# Shaping a minibinder for a helix-turn-helix protein

The target was a helix-turn-helix domain-containing protein from Clostridium paraputrificum.

Target sequence: MTQGEKLQKLIEDCFNGDRGECASILGISESTVSRIINGNNKPGRSVIAKIMNYCNENNIDFNKYLSF

Starting binder: MSKKEEEMLRKRIIAVADLGLYYTDEEDDKLILEILKKLKEPIKSIKDKEKKEQYRKLLDYFIEDIEEELRRRERRKQ

In silico complex, binder last:
Amino acid sequence: MTQGEKLQKLIEDCFNGDRGECASILGISESTVSRIINGNNKPGRSVIAKIMNYCNENNIDFNKYLSF
Amino acid sequence: MSKKEEEMLRKRIIAVADLGLYYTDEEDDKLILEILKKLKEPIKSIKDKEKKEQYRKLLDYFIEDIEEELRRRERRKQ
């Protein structure tokens, strides 16, 4: 799975399909979420850290939602 | 690698990733780069080939990101 596909899976699994809620909770813009899902942007270290932090705070194995 | 050793390695990778939540200057980025490169060695001891590859790709991703930032910093000096 690509990183965009993994982010879409995170949104479906943890945010009931709500990209805006995911963006709000992770602290990134909704346009950034869309660009990553569509494959238009490579997520930087900050976005990856925010996903990992969310996973760790929620006792989720971050490898479930990250792909490189 | 034991389960305890793998968990410690995971925690070290998370700690380095957490630095991405903060502003880092050039000296910080150089230090983080060296830490990431050193973490590549213990990953070789992971028995599960899929986990080993996932951690290797994660480290390579962070290394490339920091190397790109260091290149951007060098260009700004021009």
């Amino acid at each position: 799975m690509t990183q965009g596909e993994k982010l879409q899976k995170l949104i479906e699994d943890c945010f009931n399909g709500d990209r805006g809620e995911c963006a709000s909770i992770l602290g990134i813009s909704e346009s950034t979420v869309s660009r990553i899902i569509n494959g238009n942007n490579k997520p930087g270290r900050s976005v990856i850290a925010k996903i990992m932090n969310y996973c760790n705070e929620n006792n989720i194995d971050f490898n479930k939602y990250l792909s490189f | 690698m034991s389960k305890k050793e793998e968990e410690m390695l995971r925690k070290r990778i998370i700690a380095v990733a957490d630095l991405g939540l903060y502003y880092t200057d050039e000296e910080d980025d150089k230090l983080i780069l060296e830490i990431l490169k050193k973490l590549k060695e213990p990953i070789k001891s992971i028995k599960d080939k899929e986990k080993k590859e996932q951690y290797r790709k994660l480290l390579d991703y962070f290394i490339e990101d920091i190397e790109e930032e260091l290149r951007r910093r060098e260009r700004r000096k021009q």

All structures and effects on binding described here came from computation, not measurement.

## Round 1: Y55H

Y55H yielded a binder predicted to grip the target less firmly than its parent, the best design so far. Tyr55, on the binder's third helix, had only grazed target Phe62, and the variant could not be placed reliably. So light a contact did not explain the loss.

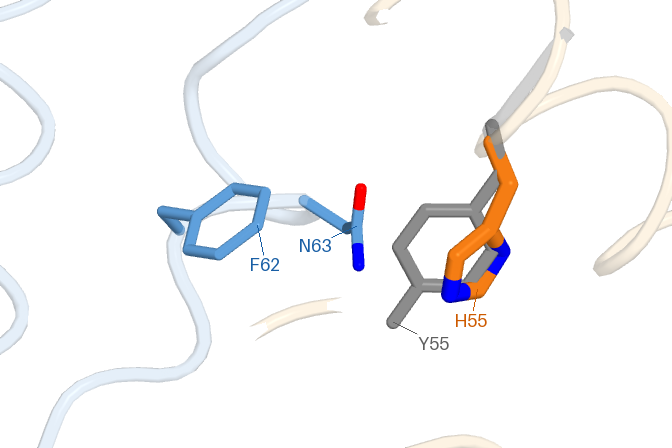
Y55H overlaid on the parent's pose near target Phe62 and Asn63, with the old side chain gray, the new one orange and target residues blue. Here and below, any dashes link polar atoms that lie close in one sampled model; only those that persist from model to model count as bonds in the text.

## Round 2: K57I

Taken on its own, K57I was predicted to disfavor binding. Binder Lys57, also on helix 3, had rested against target Phe68. No dependable pose emerged with isoleucine, whose branched side chain may have fitted less easily beside that ring.

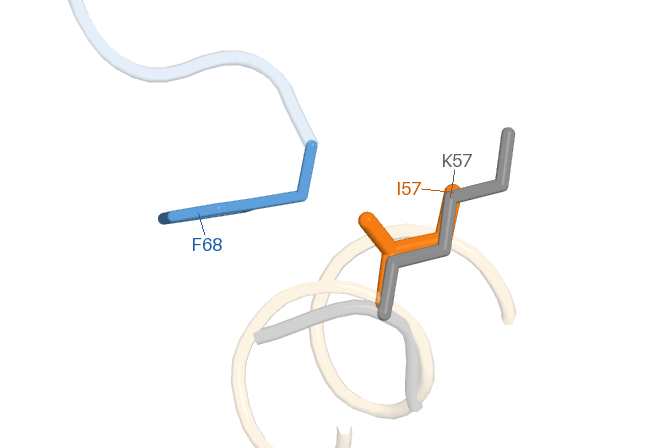
K57I overlaid on the parent's pose beside target Phe68.

## Round 3: L58D

With L58D, the binder was predicted to grip far worse. Its Leu58 had lain against target Phe62 and Phe68, and the variant's position was uncertain. Burying a carboxylate between aromatic rings probably cost water contacts without supplying a polar partner.

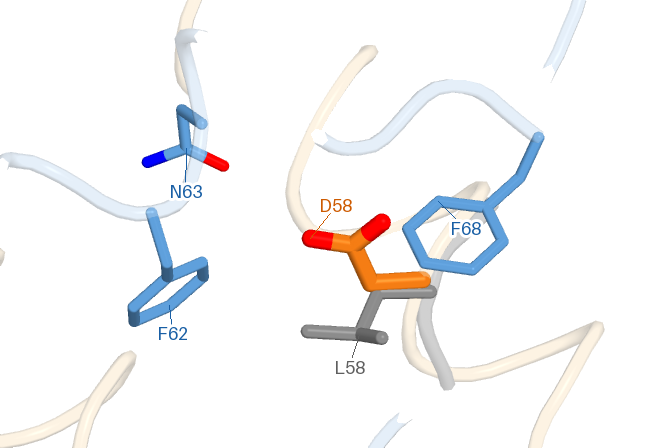
L58D overlaid on the parent's pose near target Phe62, Asn63 and Phe68.

## Round 4: D29W/Y61D

D29W/Y61D yielded a far weaker predicted grip than the parent's. Binder Asp29, on helix 2, had formed a salt bridge with target Arg45. Binder Tyr61 had contacted target Lys42, Pro43, Ile48 and Phe68 and hydrogen-bonded to the Pro43 backbone. No reliable complex emerged, and either change could have been responsible.

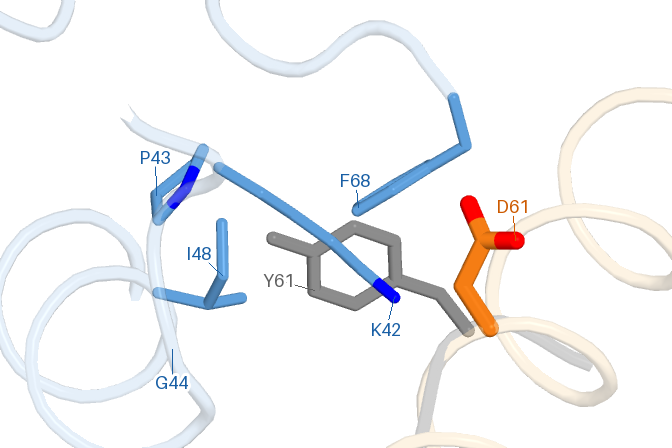
Y61D overlaid on the parent's pose near target Lys42, Pro43, Ile48 and Phe68.

## Round 5: Y55M/K57E

Taken together, Y55M/K57E appeared to disfavor modelled binding strongly. The pair removed a ring near target Phe62 and reversed a charge beside target Phe68. The variant had no trustworthy pose, and the two effects could not be separated.

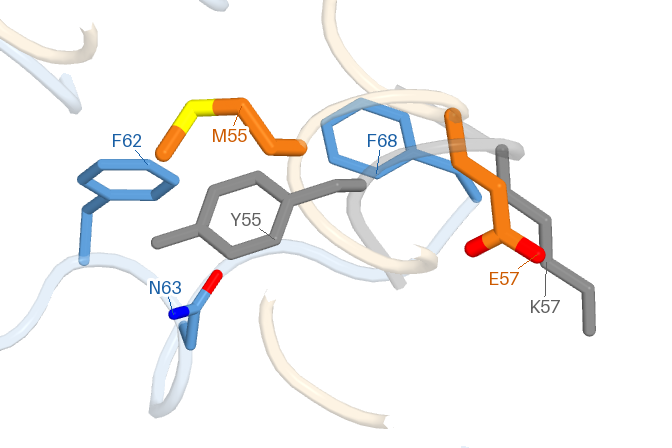
Y55M/K57E near target Phe62, Asn63 and Phe68.

## Round 6: L21W

With L21W, the binder was expected to grip worse. Leu21, in the binder loop after helix 1, had leaned on target Ala49 and Lys50. Tryptophan may have been too bulky against that helix, though no convincing pose was available to show it.

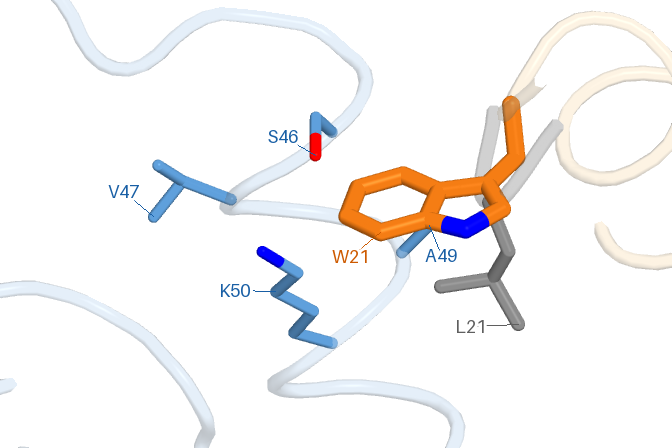
L21W overlaid on the parent's pose near target Ser46, Ala49 and Lys50.

## Round 7: G20R/L21F/Y61W

G20R/L21F/Y61W produced a binder predicted to hold far less firmly. All three changes added bulk: two in the loop facing the target helix from Arg45 to Lys50, and one where tyrosine had bonded to target Pro43. Crowding was plausible, but the variant could not be positioned with confidence.

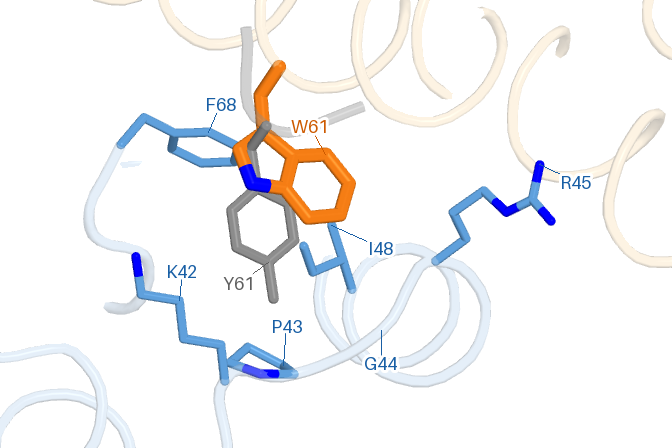
Y61W among target Lys42, Pro43, Ile48 and Phe68.

## Round 8: Q54F

On its own, Q54F was predicted to favor binding strongly. Gln54, on binder helix 3, had merely brushed target Asn63. Phenylalanine settled against target Phe62, Asn63, Leu66 and Phe68, while binder Ala17 gained contact with target Ala49. The ring probably covered a hydrophobic patch that the polar glutamine had left unused. This design became the parent.

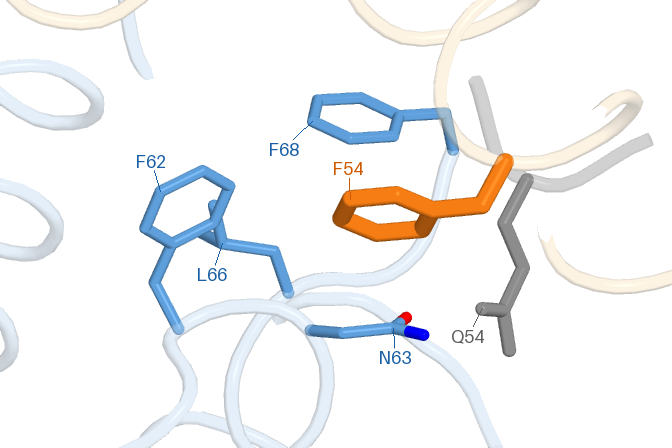
Q54F among target Phe62, Asn63, Leu66 and Phe68.

## Round 9: L21P

With L21P, the modelled grip was worse. Proline gave up leucine's contacts with target Ala49 and Lys50 and scarcely reached target Arg45. Binder helix 1 also changed partners: Ile14 traded target Phe62 for Met52, Ala17 traded target Ala49 and Met52 for Arg45, and Asp18 gained a hydrogen bond to target Ser46. In this parent, the gains apparently fell short of the losses.

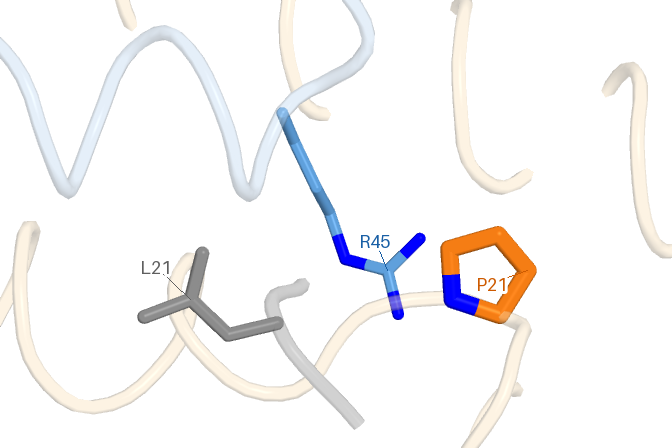
L21P near target Arg45, with the parent overlaid on the new pose.

## Round 10: E50R/L58A

E50R/L58A yielded a binder predicted to grip more firmly than the parent. On binder helix 3, Glu50 had lacked a steady partner, whereas Arg50 formed a salt bridge with target Asp61 and lay against target Asn63. Binder Ala58 kept target Phe68 but lost the contact that leucine had made with target Met52 in this parent.

On binder helix 1, Arg10 gained target Asn56, Ile14 moved from target Phe62 to Met52 and Asn53, and Ala17 left target Ala49 and Met52. Both the charge pair and the smaller side chain may have helped. The two changes were carried forward.

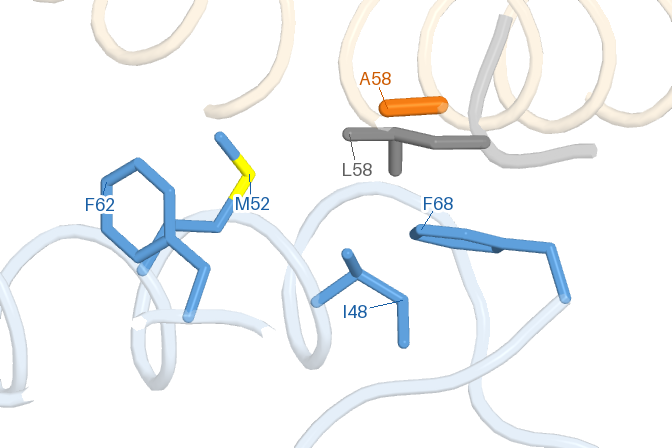
L58A among target Ile48, Met52, Phe62 and Phe68.

## Round 11: R50E/K57L/I66L

As a set, R50E/K57L/I66L was computed to disfavor binding heavily. Restoring glutamate removed the salt bridge to target Asp61, and binder Leu57 and Leu66 only skimmed target Phe68 and Arg45, respectively. Binder Ala17 and Asp18 also lost polar bonds to target Arg45, Ser46 and Lys50. These losses seemed to outweigh the packing gained elsewhere.

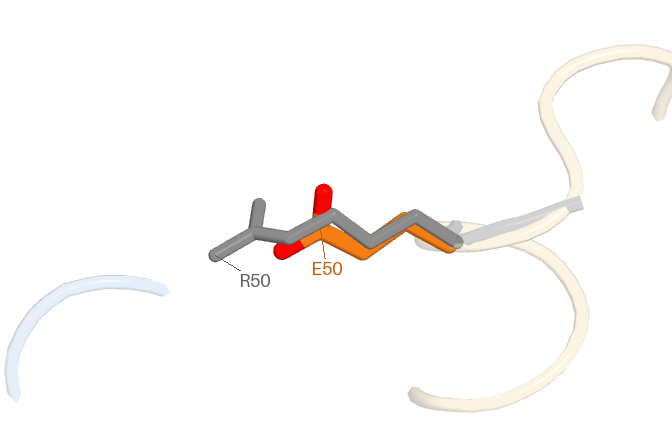
R50E with the parent overlaid on the new pose and no target residue near enough to draw.

## Round 12: A17V/A58V

With A17V/A58V, the binder was predicted to grip far worse. Binder Ala17 had offered a backbone hydrogen bond to target Arg45, while Val17 lay against target Ala49 and Met52. Binder Val58 also reached Met52, but binder Arg10 lost its hydrogen bond and packing with target Asn56. The larger side chains may have wedged helix 1 out of place.

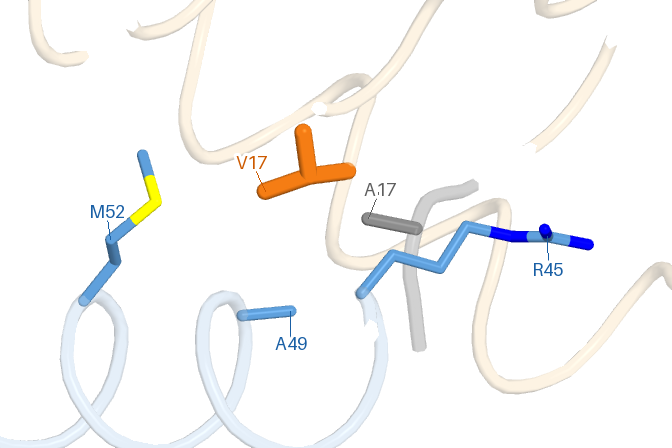
A17V near target Arg45, Ala49 and Met52.

## Round 13: L21P/K30I/K57G

L21P/K30I/K57G gave a firmer predicted grip than the parent's. The contacts did not explain why: binder Pro21 grazed target Arg45 and Ser46, position 30 on helix 2 remained without a steady partner, and Gly57 hardly met target Phe68. Unlike in round 9, binder Leu21 was already only lightly engaged, so proline perhaps cost less here. The triple variant became the parent.

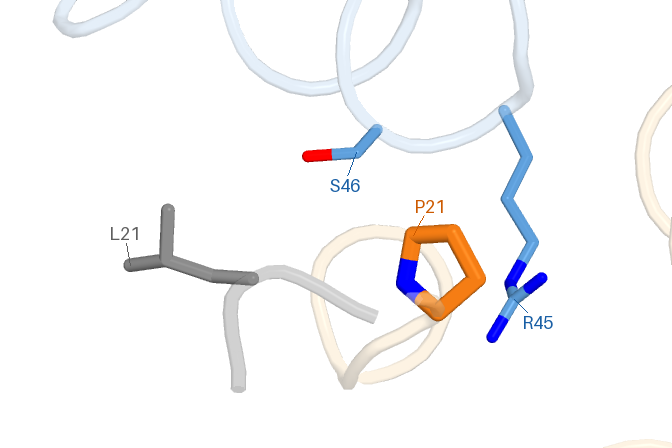
L21P near target Arg45 and Ser46, with the parent overlaid on the new pose.

## Round 14: Y61F

By itself, Y61F appeared to weaken predicted binding greatly. The ring still lay against target Ile48 and Phe68, but the hydrogen bond to the target's Pro43 backbone vanished, as did the salt bridge from binder Glu68 to target Lys42. Since only a hydroxyl was removed, that group probably anchored helix 3 to the target loop.

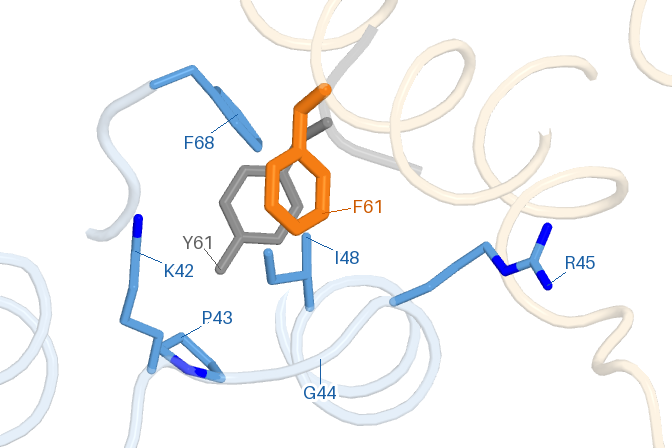
Y61F among target Lys42, Pro43, Ile48 and Phe68.

## Round 15: P21D/G57V/I66E

With P21D/G57V/I66E, the expected grip was far worse. Two acidic side chains replaced nonpolar ones near target Arg45, and a branched one appeared beside target Phe68. No credible pose resulted, so the cause stayed open, but placing acids near an arginine was evidently not enough.

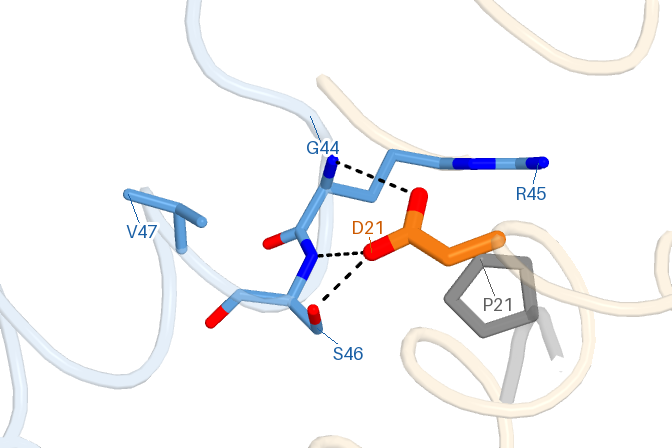
P21D near target Gly44, Arg45, Ser46 and Val47.

## Round 16: R10D/F54Y

R10D/F54Y yielded a binder predicted to hold much less firmly. Binder Arg10 had engaged target Asn56 and Phe62, and binder Phe54 had nestled among target Met52, Phe62, Leu66 and Phe68. The variant's placement was unresolved. Aspartate may have lacked arginine's reach, or the added hydroxyl may have suited the nonpolar patch poorly.

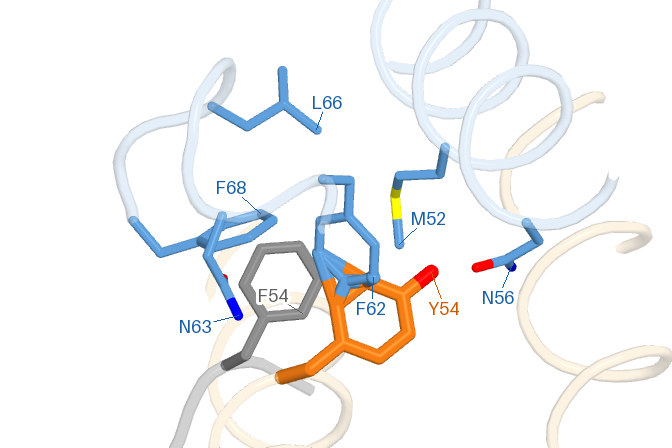
F54Y among target Met52, Phe62, Leu66 and Phe68.

## Round 17: D18E/F54N

Together, D18E/F54N was predicted to disfavor binding sharply. Binder Asp18 had hydrogen-bonded to target Ser46, touched Ala49 and paired with Lys50, whereas the longer glutamate only brushed them. Binder Asn54 gained a hydrogen bond to target Asp61 but abandoned target Met52, Leu66 and Phe68. The new contacts apparently could not offset the combined losses.

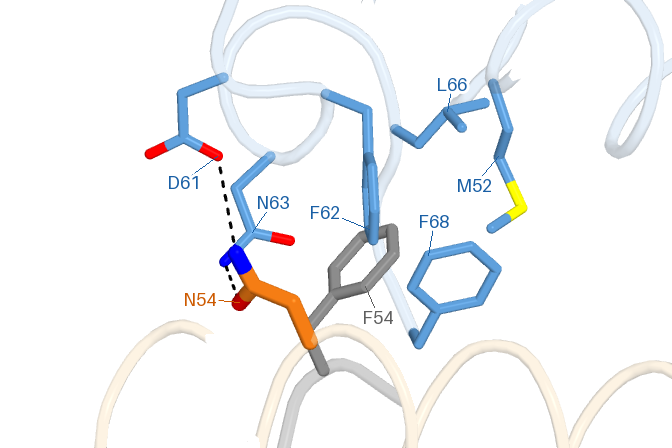
F54N among target Met52, Asp61, Phe62, Leu66 and Phe68.

## Round 18: L19M/F62L/D65N

With L19M/F62L/D65N, the computed grip was far worse. All three binder positions had met target Arg45: Leu19 through its backbone, Asp65 through a salt bridge, and the binder's own Phe62 through packing that extended to target Ile48 and Met52. No reliable pose remained, possibly because both a charge and a ring were gone.

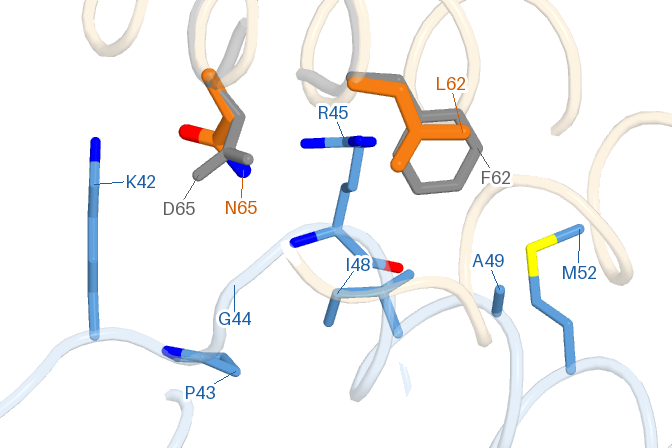
F62L/D65N overlaid on the parent's pose near target Gly44, Arg45, Ile48 and Met52.

## Round 19: E68N

E68N yielded a binder predicted to grip about as firmly as the parent, which was retained. Binder Glu68, on helix 3, had formed a salt bridge with target Lys42, and asparagine found no lasting partner. That bridge therefore seemed to contribute little, pointing to the backbone hydrogen bond as the main loss in round 14.

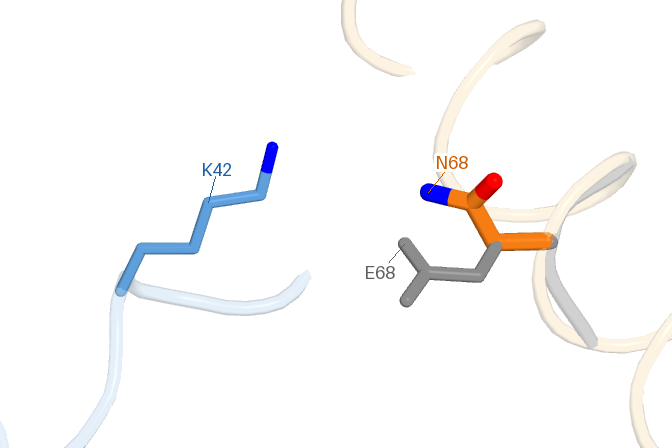
E68N beside target Lys42.

## What the predictions favored

The best design came from round 13 and carried L21P/K30I/E50R/Q54F/K57G/L58A. It was predicted to bind far better than the start, with a confidently modelled interface.

Final binder: MSKKEEEMLRKRIIAVADLGPYYTDEEDDILILEILKKLKEPIKSIKDKRKKEFYRGALDYFIEDIEEELRRRERRKQ

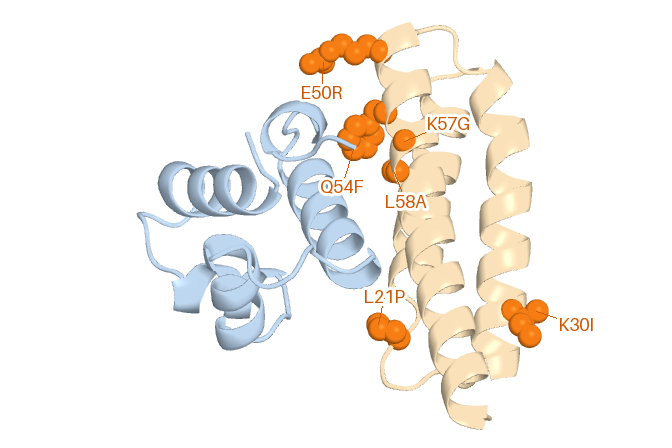
The final complex, with the target pale blue, the binder pale orange and side chains that differ from the start as orange spheres.

The predictions most clearly favored two aromatic residues on binder helix 3: phenylalanine at 54, covering target Met52, Phe62, Leu66 and Phe68, and tyrosine at 61, with its hydroxyl on the target's Pro43 backbone.

Combined changes gave less direct support to binder Arg50 opposite target Asp61, binder Arg10 at target Asn56, binder Asp18 at target Ser46 and Lys50, and binder Phe62, Asp65 and Ile66 around target Arg45. They were also consistent with small side chains at binder positions 17, 57 and 58. The salt bridge from binder Glu68 appeared dispensable.

In the binder, the predictions argued against aspartate at 58, isoleucine at 57, tryptophan at 21 and loss of the Tyr61 hydroxyl. Polar replacements at 54 fared poorly too, though only tried alongside other changes. Proline at 21 was disfavored alone and entered the best design only as part of a set.